The target was Dynein light chain Tctex-type 1, a small eukaryotic protein best known as a subunit of the dynein motor complex.

Target sequence: MDENLNSIVSEETTFPVDDVSKIIKSAVEEVIERNTYQHSKVKQWSDKIVEQVLNHLKDLNKSFKYITTCVIMQKNGAGFHTASSCFWDPATDGSCTVRWENKSMYCIISVFGLAI

The binder was an antibody Fv, a paired VH (H:) and VL (L:), with residues numbered sequentially along each chain.

Starting design: VH: DVQLQESGPSLVKPSQTLSLTCSVTGDSITYKLWSWIRKFPGNRLEYMGYVIYGNITSYNPSLKSRISITRDTSKNQYYLDLNSVTTEDTATYYCANLAYGYWGQGTLVTVSA VL: DIVLTQSPATLSVTPGNSVSLSCRASQSVYGFLHWYQQKSHESPRLLIKAANTLESGIPSRFSGSGSGTDFTLSINSVETEDFGMYFCQQSEKTNRTFGGGTKLEIK

Predicted complex (target, then binder):
């Protein structure tokens, strides 16, 4: 479908889930790579991840407003649940959540995109 | 083990384009940030730029008009093109992933007539 | 661009003594400051990432400290293989920058 349209207008109004997912994963791996959970550093890491994701989303040149959230959680056996719901245009707007982990922590990043 | 290897010409004439290839083995380039760095005579290191998925790039402002960094995931390679070189571009060029501490061996490129 | 100023430019030390190398940033890089060693004819080697995290395989005599604008690399009981160049590098901005380096040499 997208190949047949081959139009910048079509791409600008469709939330690019695959591109967003890969941008998120790249940012997480760049910022926290092989680090062990450190309470004193997680604010810096989460702030940096969000900044890098937003910078790279801007470079996609899509007509979207973006909201990015980042949660870093130590692996200690505690349960965690989050939910979100949006009142938006389901034909154009979208979201992507990446659940990343290493041996000591989880990192959960969500991007919400609203077509302009 | 992850290995990076630079390849390309060791001698380039002024005004030509310097083109280098970084071949990566032992890891996929898909999700990581891949950089080019150069070391001038006199041991000064200069960051040149990076590429990530989707050919999204960021370049050193001093090089922005002359530099292009691209990648080919099917070959697990990424590339440097530096246009309009001068003798001041003579340096050892490294490909690297700085976050993981991966560096190639470096390749000396001399720019001279 | 964030300028990283390393001091001293050259540090002469007798093996067995301890040294500290300074890196000062022109603006805050928070904790996104890394330390490299480069010996003659070798590629740079990552020693310390994120100000104070020792890289795997690096001897425990190396340590890093600091945040914001002022950073220190410490080497306790310098060994003969430690001589060479040391660089700091920031990753706070997309345009990473390197310091000018400190040469560690035998006294």
């Amino acid at each position: 479908m997208d190949e047949n349209l081959n139009s910048i207008v079509s791409e600008e109004t469709t939330f690019p889930v695959d591109d967003v997912s890969k941008i998120i994963k790249s940012a997480v791996e760049e910022v926290i790579e092989r680090n062990t959970y450190q309470h004193s550093k997680v604010k810096q890491w989460s702030d940096k991840i969000v900044e890098q994701v937003l910078n790279h989303l801007k470079d996609l040149n899509k007509s979207f407003k973006y909201i990015t959230t980042c949660v870093i959680m130590q692996k200690n056996g505690a349960g965690f649940h989050t939910a979100s719901s949006c009142f938006w245009d389901p034909a154009t707007d979208g979201s992507c959540t990446v659940r990343w982990e290493n041996k000591s922590m989880y990192c959960i990043i969500s991007v919400f995109g609203l077509a302009i | 083990d992850v290995q990076l290897q630079e390849s390309g010409p060791s001698l380039v004439k002024p005004s030509q384009t310097l083109s280098l290839t970084c071949s990566v083995t032992g890891d996929s380039i898909t999700y990581k940030l891949w950089s080019w760095i150069r070391k001038f005579p006199g041991n000064r290191l200069e960051y040149m730029g990076y590429v990530i998925y989707g050919n999204i790039t960021s370049y050193n402002p001093s090089l922005k008009s002359r530099i292009s960094i691209t990648r080919d995931t099917s070959k697990n390679q990424y590339y440097l093109d530096l246009n309009s070189v001068t003798t001041e571009d003579t340096a050892t060029y490294y490909c690297a992933n700085l976050a993981y501490g991966y560096w190639g061996q470096g390749t000396l490129v001399t720019v001279s007539a | 661009d964030i300028v990283l100023t390393q001091s001293p430019a050259t540090l002469s030390v007798t093996p067995g003594n301890s040294v500290s190398l300074s890196c000062r940033a022109s603006q805050s890089v928070y904790g996104f400051l890394h330390w490299y060693q480069q010996k003659s004819h070798e590629s740079p080697r990552l020693l310390i990432k994120a100000a104070n995290t020792l890289e795997s395989g690096i001897p425990s005599r190396f340590s890093g400290s600091g945040s914001g604008t002022d950073f220190t690399l410490s080497i306790n009981s310098v060994e003969t293989e430690d001589f060479g160049m040391y660089f700091c590098q920031q990753s706070e901005k997309t345009n990473r920058t390197f310091g000018g380096g400190t040469k560690l040499e035998i006294k």

Every structure and every binding outcome described here was computed by a model; none was measured.

The starting design was modelled against the target's helices and the loop around R34. From the heavy chain, H:Y31 packed on target K22 and K25, H:K32 formed a salt bridge with E29, and H:Y50, H:I52 and H:I56 gathered around H56. H:Y100 packed on E33 and R34. The light chain covered the neighbouring stretch: L:F32 packed on Q44 and K48, L:E92 paired with K48, L:E55 with R34, and L:R96 with E30. One blemish was L:K49, whose positive charge lay close to that of target R34.

## L:G31E with L:R96G

Both substitutions were in the light chain. In CDR-L1, L:G31 made only slight contact with target Q44; in CDR-L3, L:R96 held a salt bridge with E30. The double variant was predicted to lose a great deal of affinity for the target, and the reference stayed as it was. The model reached no trustworthy placement, so there were no new contacts to read. Glycine cannot replace arginine's charge opposite E30, which may have contributed, but the pair cannot be separated.

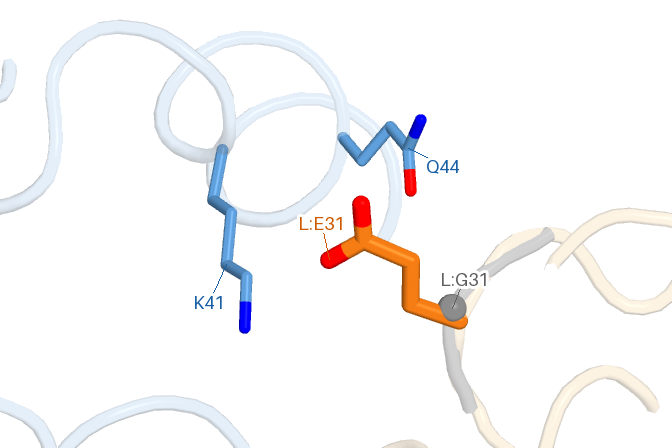
Close-up of L:G31E near target K41 and Q44, with the old side chain in gray, the new one in orange and the target's residues in blue. Here and below, any dashes link polar atoms that lie close in one sampled model; the text follows the consensus of the predictions, so the two can differ.

## H:Y31K with H:Y50I

H:Y31, in CDR-H1, packed on target K22 and K25 and made a backbone hydrogen bond to S26. H:Y50, in CDR-H2, packed on H56 and hydrogen-bonded to it. It was through H:Y31K and H:Y50I that the binder was modified, and its predicted affinity for the target fell steeply. The reference was kept. Again the pose was too uncertain to interpret. One plausible factor is that lysine at 31 would bring positive charge towards two target lysines.

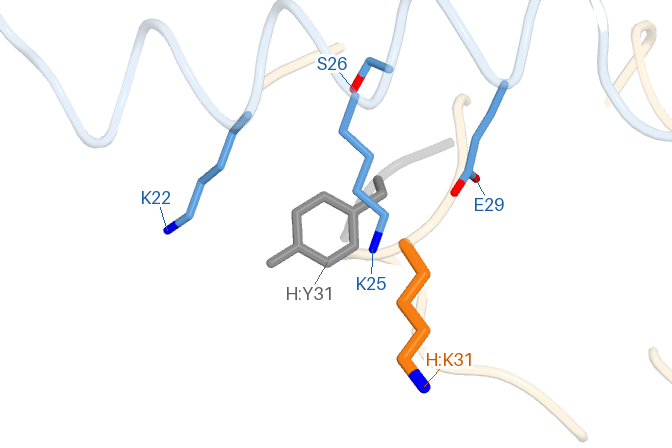
Close-up of H:Y31K, laid onto the earlier design's pose, with target K22, K25, S26 and E29.

## H:Y100K

H:Y100, in CDR-H3, packed on target E33 and R34, and its backbone hydrogen-bonded to R34. The complex formed by the target and the binder bearing H:Y100K was predicted to be much looser than with the reference, which therefore stood. No dependable pose emerged. The likely reason is that lysine gives up the aromatic ring and adds a positive charge near R34.

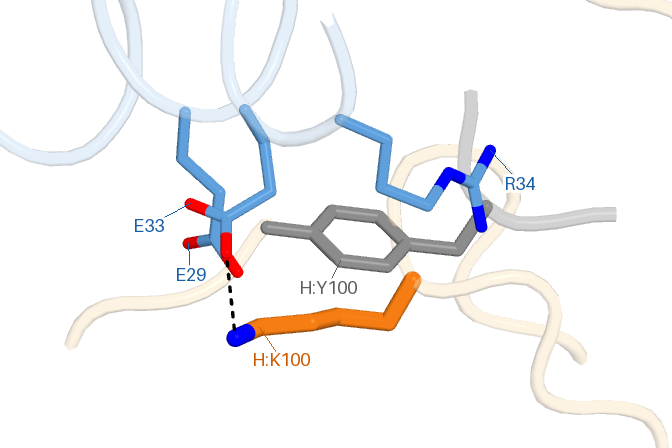
Close-up of H:Y100K with target E29, E33 and R34.

## H:G54K

H:G54, in CDR-H2, had no steady contact with the target. With H:G54K in place, the binder's engagement with the target was predicted to be enhanced, and this variant became the reference. The new lysine packed on target D19 and formed a salt bridge with it. A positive side chain facing an aspartate, where glycine had offered nothing, probably accounts for the gain.

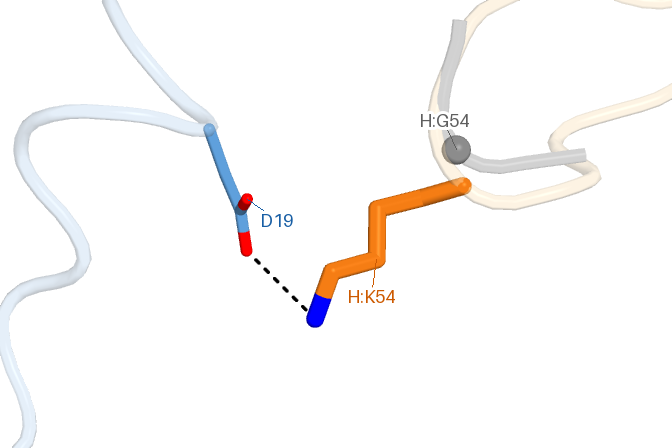
Close-up of H:G54K with target D19.

## H:L33M with L:N52D

H:L33, in CDR-H1, packed on target E30. L:N52, in CDR-L2, hydrogen-bonded to K41. Edited by H:L33M and L:N52D, the binder was predicted to bind the target more strongly, and the pair was carried forward. H:M33 still packed on E30, while L:D52 now formed a salt bridge with K41. L:K49 also gained a hydrogen bond to the backbone of R34. The new charge pair is the clearest change and may explain the gain, though neither substitution was tested alone.

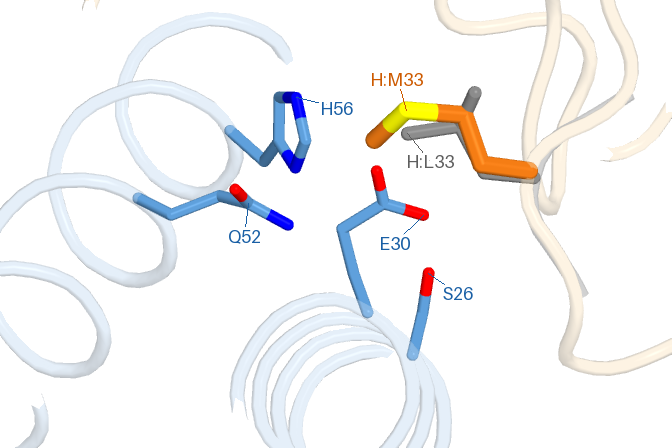
Close-up of H:L33M with target S26, E30, Q52 and H56.

## H:Y31K

This substitution now came alone, on the improved reference, where H:Y31 still packed on target K22 and K25 and made its backbone hydrogen bond to S26. Where H:Y31K was made, the binder's predicted affinity slipped badly, and the reference was unchanged. H:K31 kept only faint contact with S26 and E29. L:K49 shifted its hydrogen bond from the backbone of R34 to that of E33. Repulsion between the new lysine and target K22 and K25 is the likely cause.

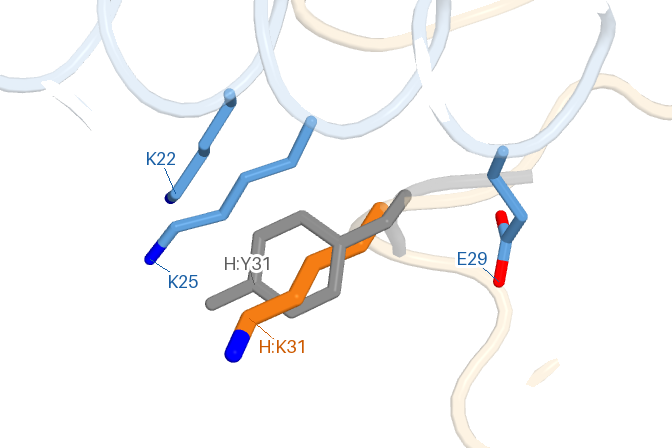
Close-up of H:Y31K with target K22, K25 and E29.

## H:Y50R with H:I52G

Both positions lie in CDR-H2 and met target H56, H:Y50 by packing and a hydrogen bond, H:I52 by packing. The double variant was predicted to lose affinity for the target by a wide margin, so the reference held. The model gave no reliable arrangement for either new residue. Losing an aromatic ring and an apolar side chain beside the same histidine probably hurt, but their shares cannot be told apart.

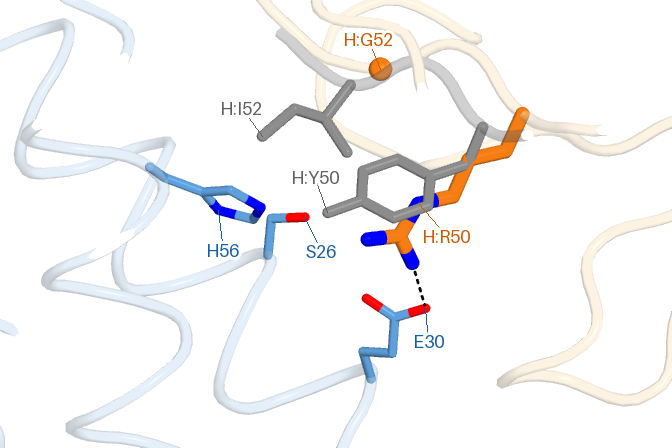
Close-up of H:Y50R and H:I52G with target S26, E30 and H56.

## H:Y31R with L:E92D

H:Y31 had the same contacts as before, with target K22, K25 and S26. L:E92, in CDR-L3, bonded to K48 through both its backbone and a salt bridge, and lay near the like charge of E51. It was through H:Y31R and L:E92D that the binder was modified, and its predicted affinity for the target fell, though less drastically than with several earlier variants. The reference remained. H:R31 formed a salt bridge with E29, and L:D92 kept both bonds to K48. Since those were retained, the arginine's positive charge near K22 and K25 is the likelier liability.

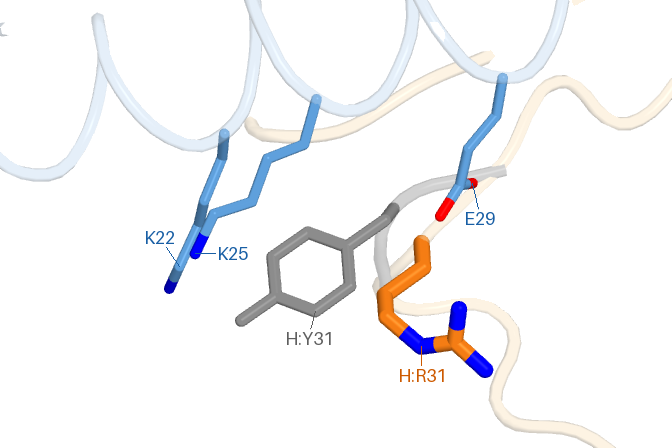
Close-up of H:Y31R with target K22, K25 and E29.

## L:T53D

L:T53, in CDR-L2, made slight contact with target Q38 and K41. The complex formed by the target and the binder bearing L:T53D was predicted to be no different from that with the reference, which was retained. L:D53 touched R34, N35, T36, Q38 and K41, all weakly, and L:K49 no longer sat close to R34's like charge. Contacts this light would be expected to change little.

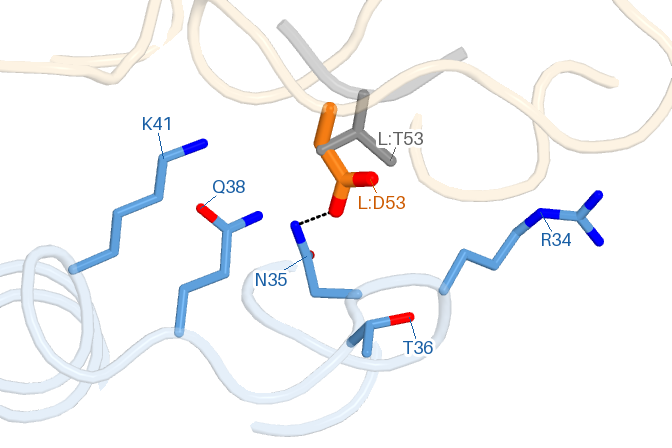
Close-up of L:T53D with target R34, N35, T36, Q38 and K41.

## H:T30D

H:T30, in CDR-H1, had no steady contact with the target. Once the binder took on H:T30D, its engagement with the target was predicted to be enhanced, and the variant became the new reference. H:D30 formed a salt bridge with target K22. Next to it, H:Y31 now packed on S26 and hydrogen-bonded to E29. An acid facing a previously unpaired lysine is the likely source of the gain.

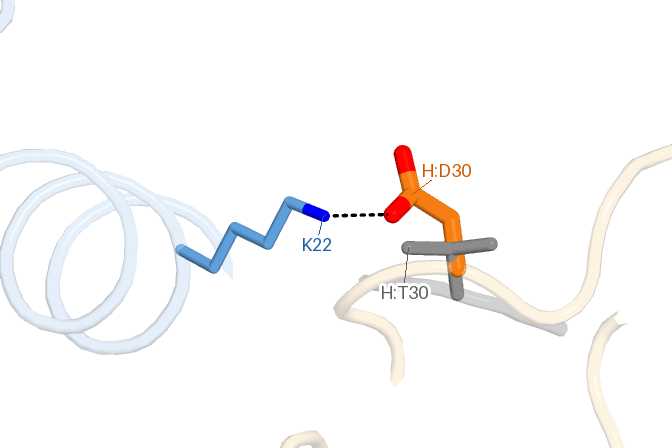
Close-up of H:T30D with target K22.

## L:G31D

L:G31 made a backbone hydrogen bond to target Q44. Edited by L:G31D, the binder was predicted to bind the target just as strongly, and the reference was kept. L:D31 held that bond and added a salt bridge with K41 and a hydrogen bond to W45. Meanwhile H:I56 lost its packing on L60, and H:A99 its packing on E30. These losses may have offset the new polar contacts.

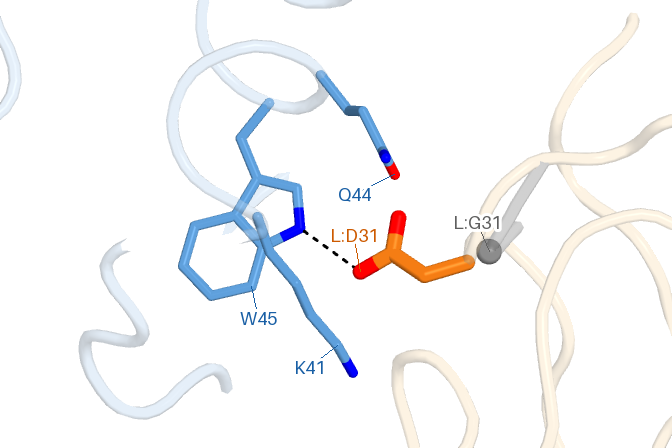
Close-up of L:G31D with target K41, Q44 and W45.

## H:I52L

H:I52 packed on target H56. Where H:I52L was made, predicted affinity was preserved, and the reference did not change. H:L52 packed on S26 as well as H56, while H:Y31 lost its backbone hydrogen bond to S26 and H:I56 its packing on L60. Leucine and isoleucine are similar in size and equally apolar, which fits the neutral result.

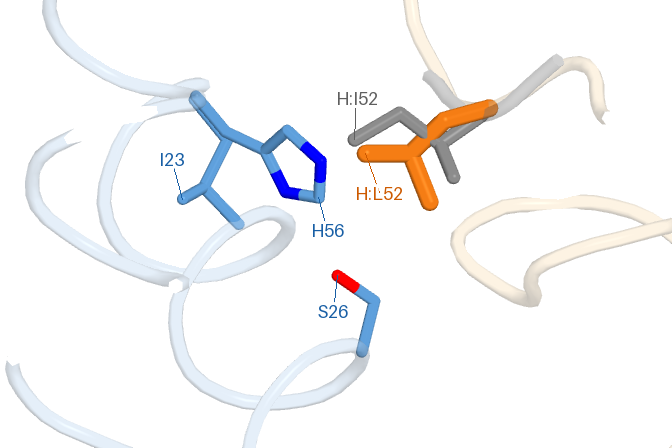
Close-up of H:I52L with target I23, S26 and H56.

## H:Y53L with L:T53L

These substitutions shared a number but not a chain. H:Y53, in CDR-H2, packed on target D19 and K22 and hydrogen-bonded to D19; L:T53, in CDR-L2, made light contact with R34, N35, Q38 and K41. The double variant was predicted to gain affinity for the target and became the reference. H:L53 packed on D19, K22 and I23, and L:L53 on N35. The added apolar contact with I23 may have helped, but the two changes were never separated.

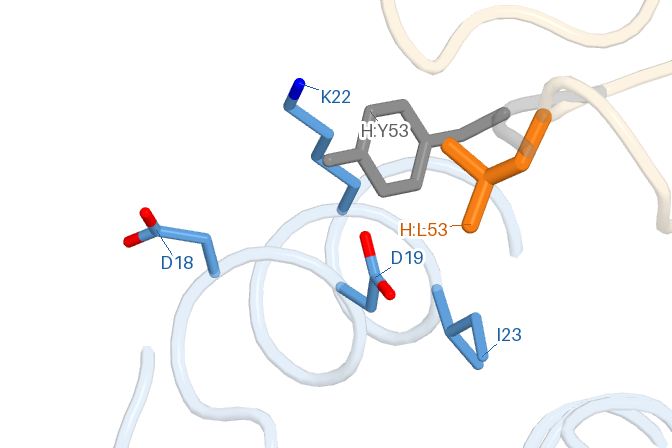
Close-up of H:Y53L with target D18, D19, K22 and I23.

## H:K32R

H:K32, in CDR-H1, by now made only slight contact with target S26 and E29. It was through H:K32R that the binder was modified, and its predicted affinity for the target held steady, leaving the reference in place. H:R32 packed on E29 and formed a salt bridge with it, while L:E92 came close to the like charge of E51. The contacts alone do not show why a new salt bridge brought no gain.

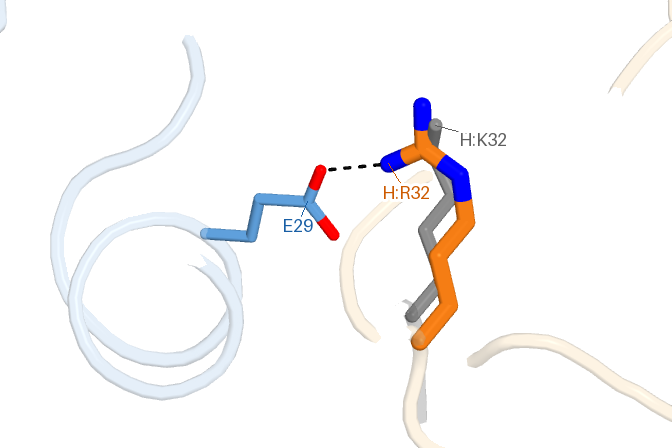
Close-up of H:K32R with target E29.

## H:I52S with H:A99H

H:I52 packed on target H56, and H:A99, in CDR-H3, on E30. The complex formed by the target and the binder bearing H:I52S and H:A99H was predicted to be far looser than with the reference, which stayed. H:S52 had no steady contact. H:H99 still packed on E30 and gained hydrogen bonds to E33 and the backbone of E29, but H:Y100 stopped packing on E29, and L:K49 and L:A50 lost hydrogen bonds. Replacing an apolar side chain with small, polar serine probably contributed.

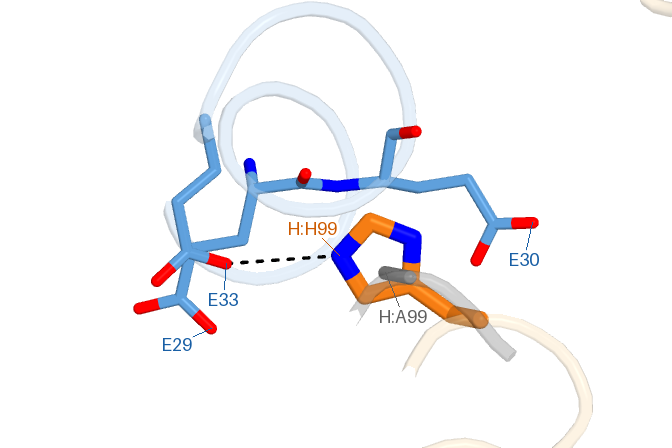
Close-up of H:A99H with target E29, E30 and E33.

## H:Y31A

In this reference H:Y31 packed on target K22, K25 and E29, and hydrogen-bonded to E29 and, through its backbone, to S26. With H:Y31A, the binder's engagement with the target was predicted to be preserved, and the reference was kept. H:A31 still packed on K22 and K25, and H:K32 formed a salt bridge with E29. That salt bridge may have made up for the lost tyrosine contacts.

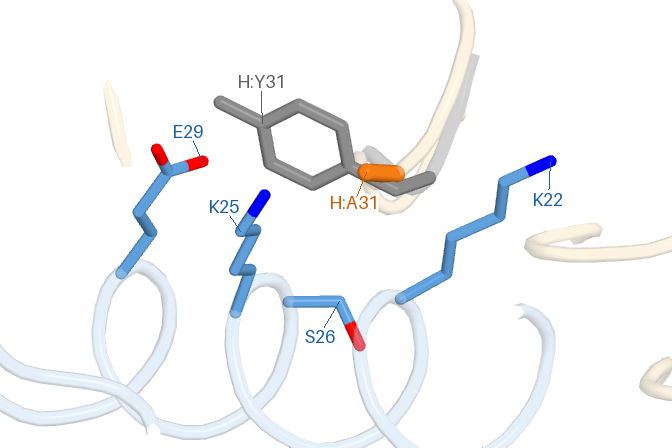
Close-up of H:Y31A with target K22, K25, S26 and E29.

## H:Y50S with H:I56M

H:Y50 packed on and hydrogen-bonded to target H56; H:I56, also in CDR-H2, packed on I23, H56, D59 and L60. Edited by H:Y50S and H:I56M, the binder was predicted to bind the target less strongly, and the reference stood. H:S50 made no steady contact, and H:M56 kept all its packing except that on D59. Loss of the aromatic ring beside H56 is the likelier cause, though the pair was tested only together.

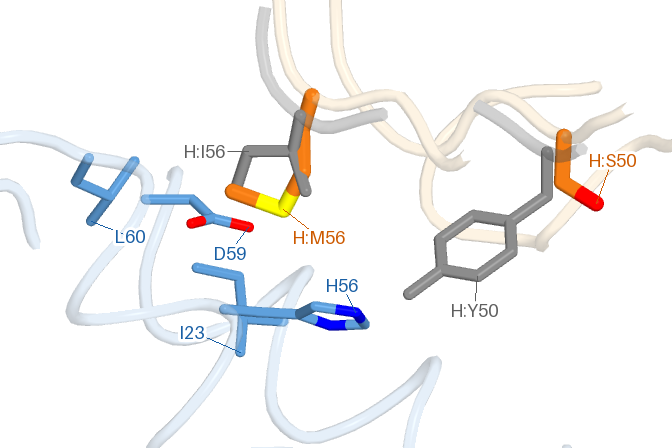
Close-up of H:Y50S and H:I56M with target I23, H56, D59 and L60.

## The final design

The best design overall was the one reached with H:Y53L and L:T53L. It also carried H:T30D, H:L33M, H:G54K and L:N52D, and was predicted to bind far more strongly than the starting design.

Final design: VH: DVQLQESGPSLVKPSQTLSLTCSVTGDSIDYKMWSWIRKFPGNRLEYMGYVILKNITSYNPSLKSRISITRDTSKNQYYLDLNSVTTEDTATYYCANLAYGYWGQGTLVTVSA VL: DIVLTQSPATLSVTPGNSVSLSCRASQSVYGFLHWYQQKSHESPRLLIKAADLLESGIPSRFSGSGSGTDFTLSINSVETEDFGMYFCQQSEKTNRTFGGGTKLEIK

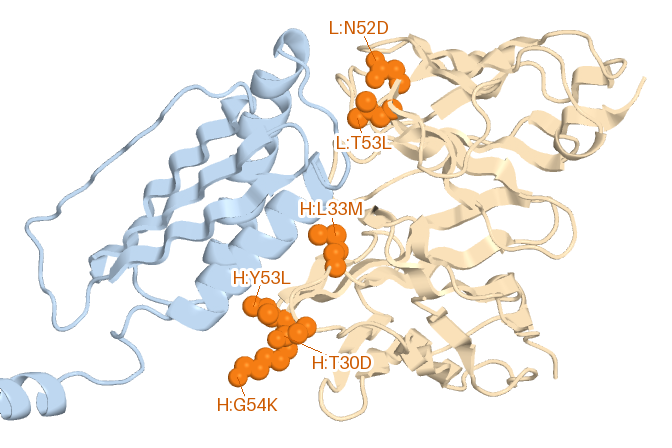
The whole final complex, with the target in pale blue, the binder in pale orange and the side chains that differ from the start as orange spheres.

## What this target wants from a binder

The predictions favor matching charge to this target's charged helices. An acid at H:30 suits K22, and one at L:52 probably suits K41, though it arrived together with H:L33M. A lysine at H:54 helped when introduced opposite D19, yet that salt bridge is absent from the final model's main contacts, so its lasting role is unclear.

Around H56, the predictions favor tyrosine at H:50 and a branched apolar residue at H:52. Isoleucine and leucine served equally well at H:52, while glycine and serine appeared only in losing pairs. Every replacement of H:Y50 also lost, always with a partner. At H:100, tyrosine is favored over lysine. Leucines at H:53 and L:53 are favored as a pair.

H:31 should not carry positive charge beside K22 and K25: lysine alone lost heavily, and arginine lost in a pair, whereas alanine matched tyrosine. Keeping L:R96 opposite E30 seems prudent, though its only replacement was a paired one. H:32 accepts lysine or arginine, and L:31 glycine or aspartate, with no predicted advantage either way.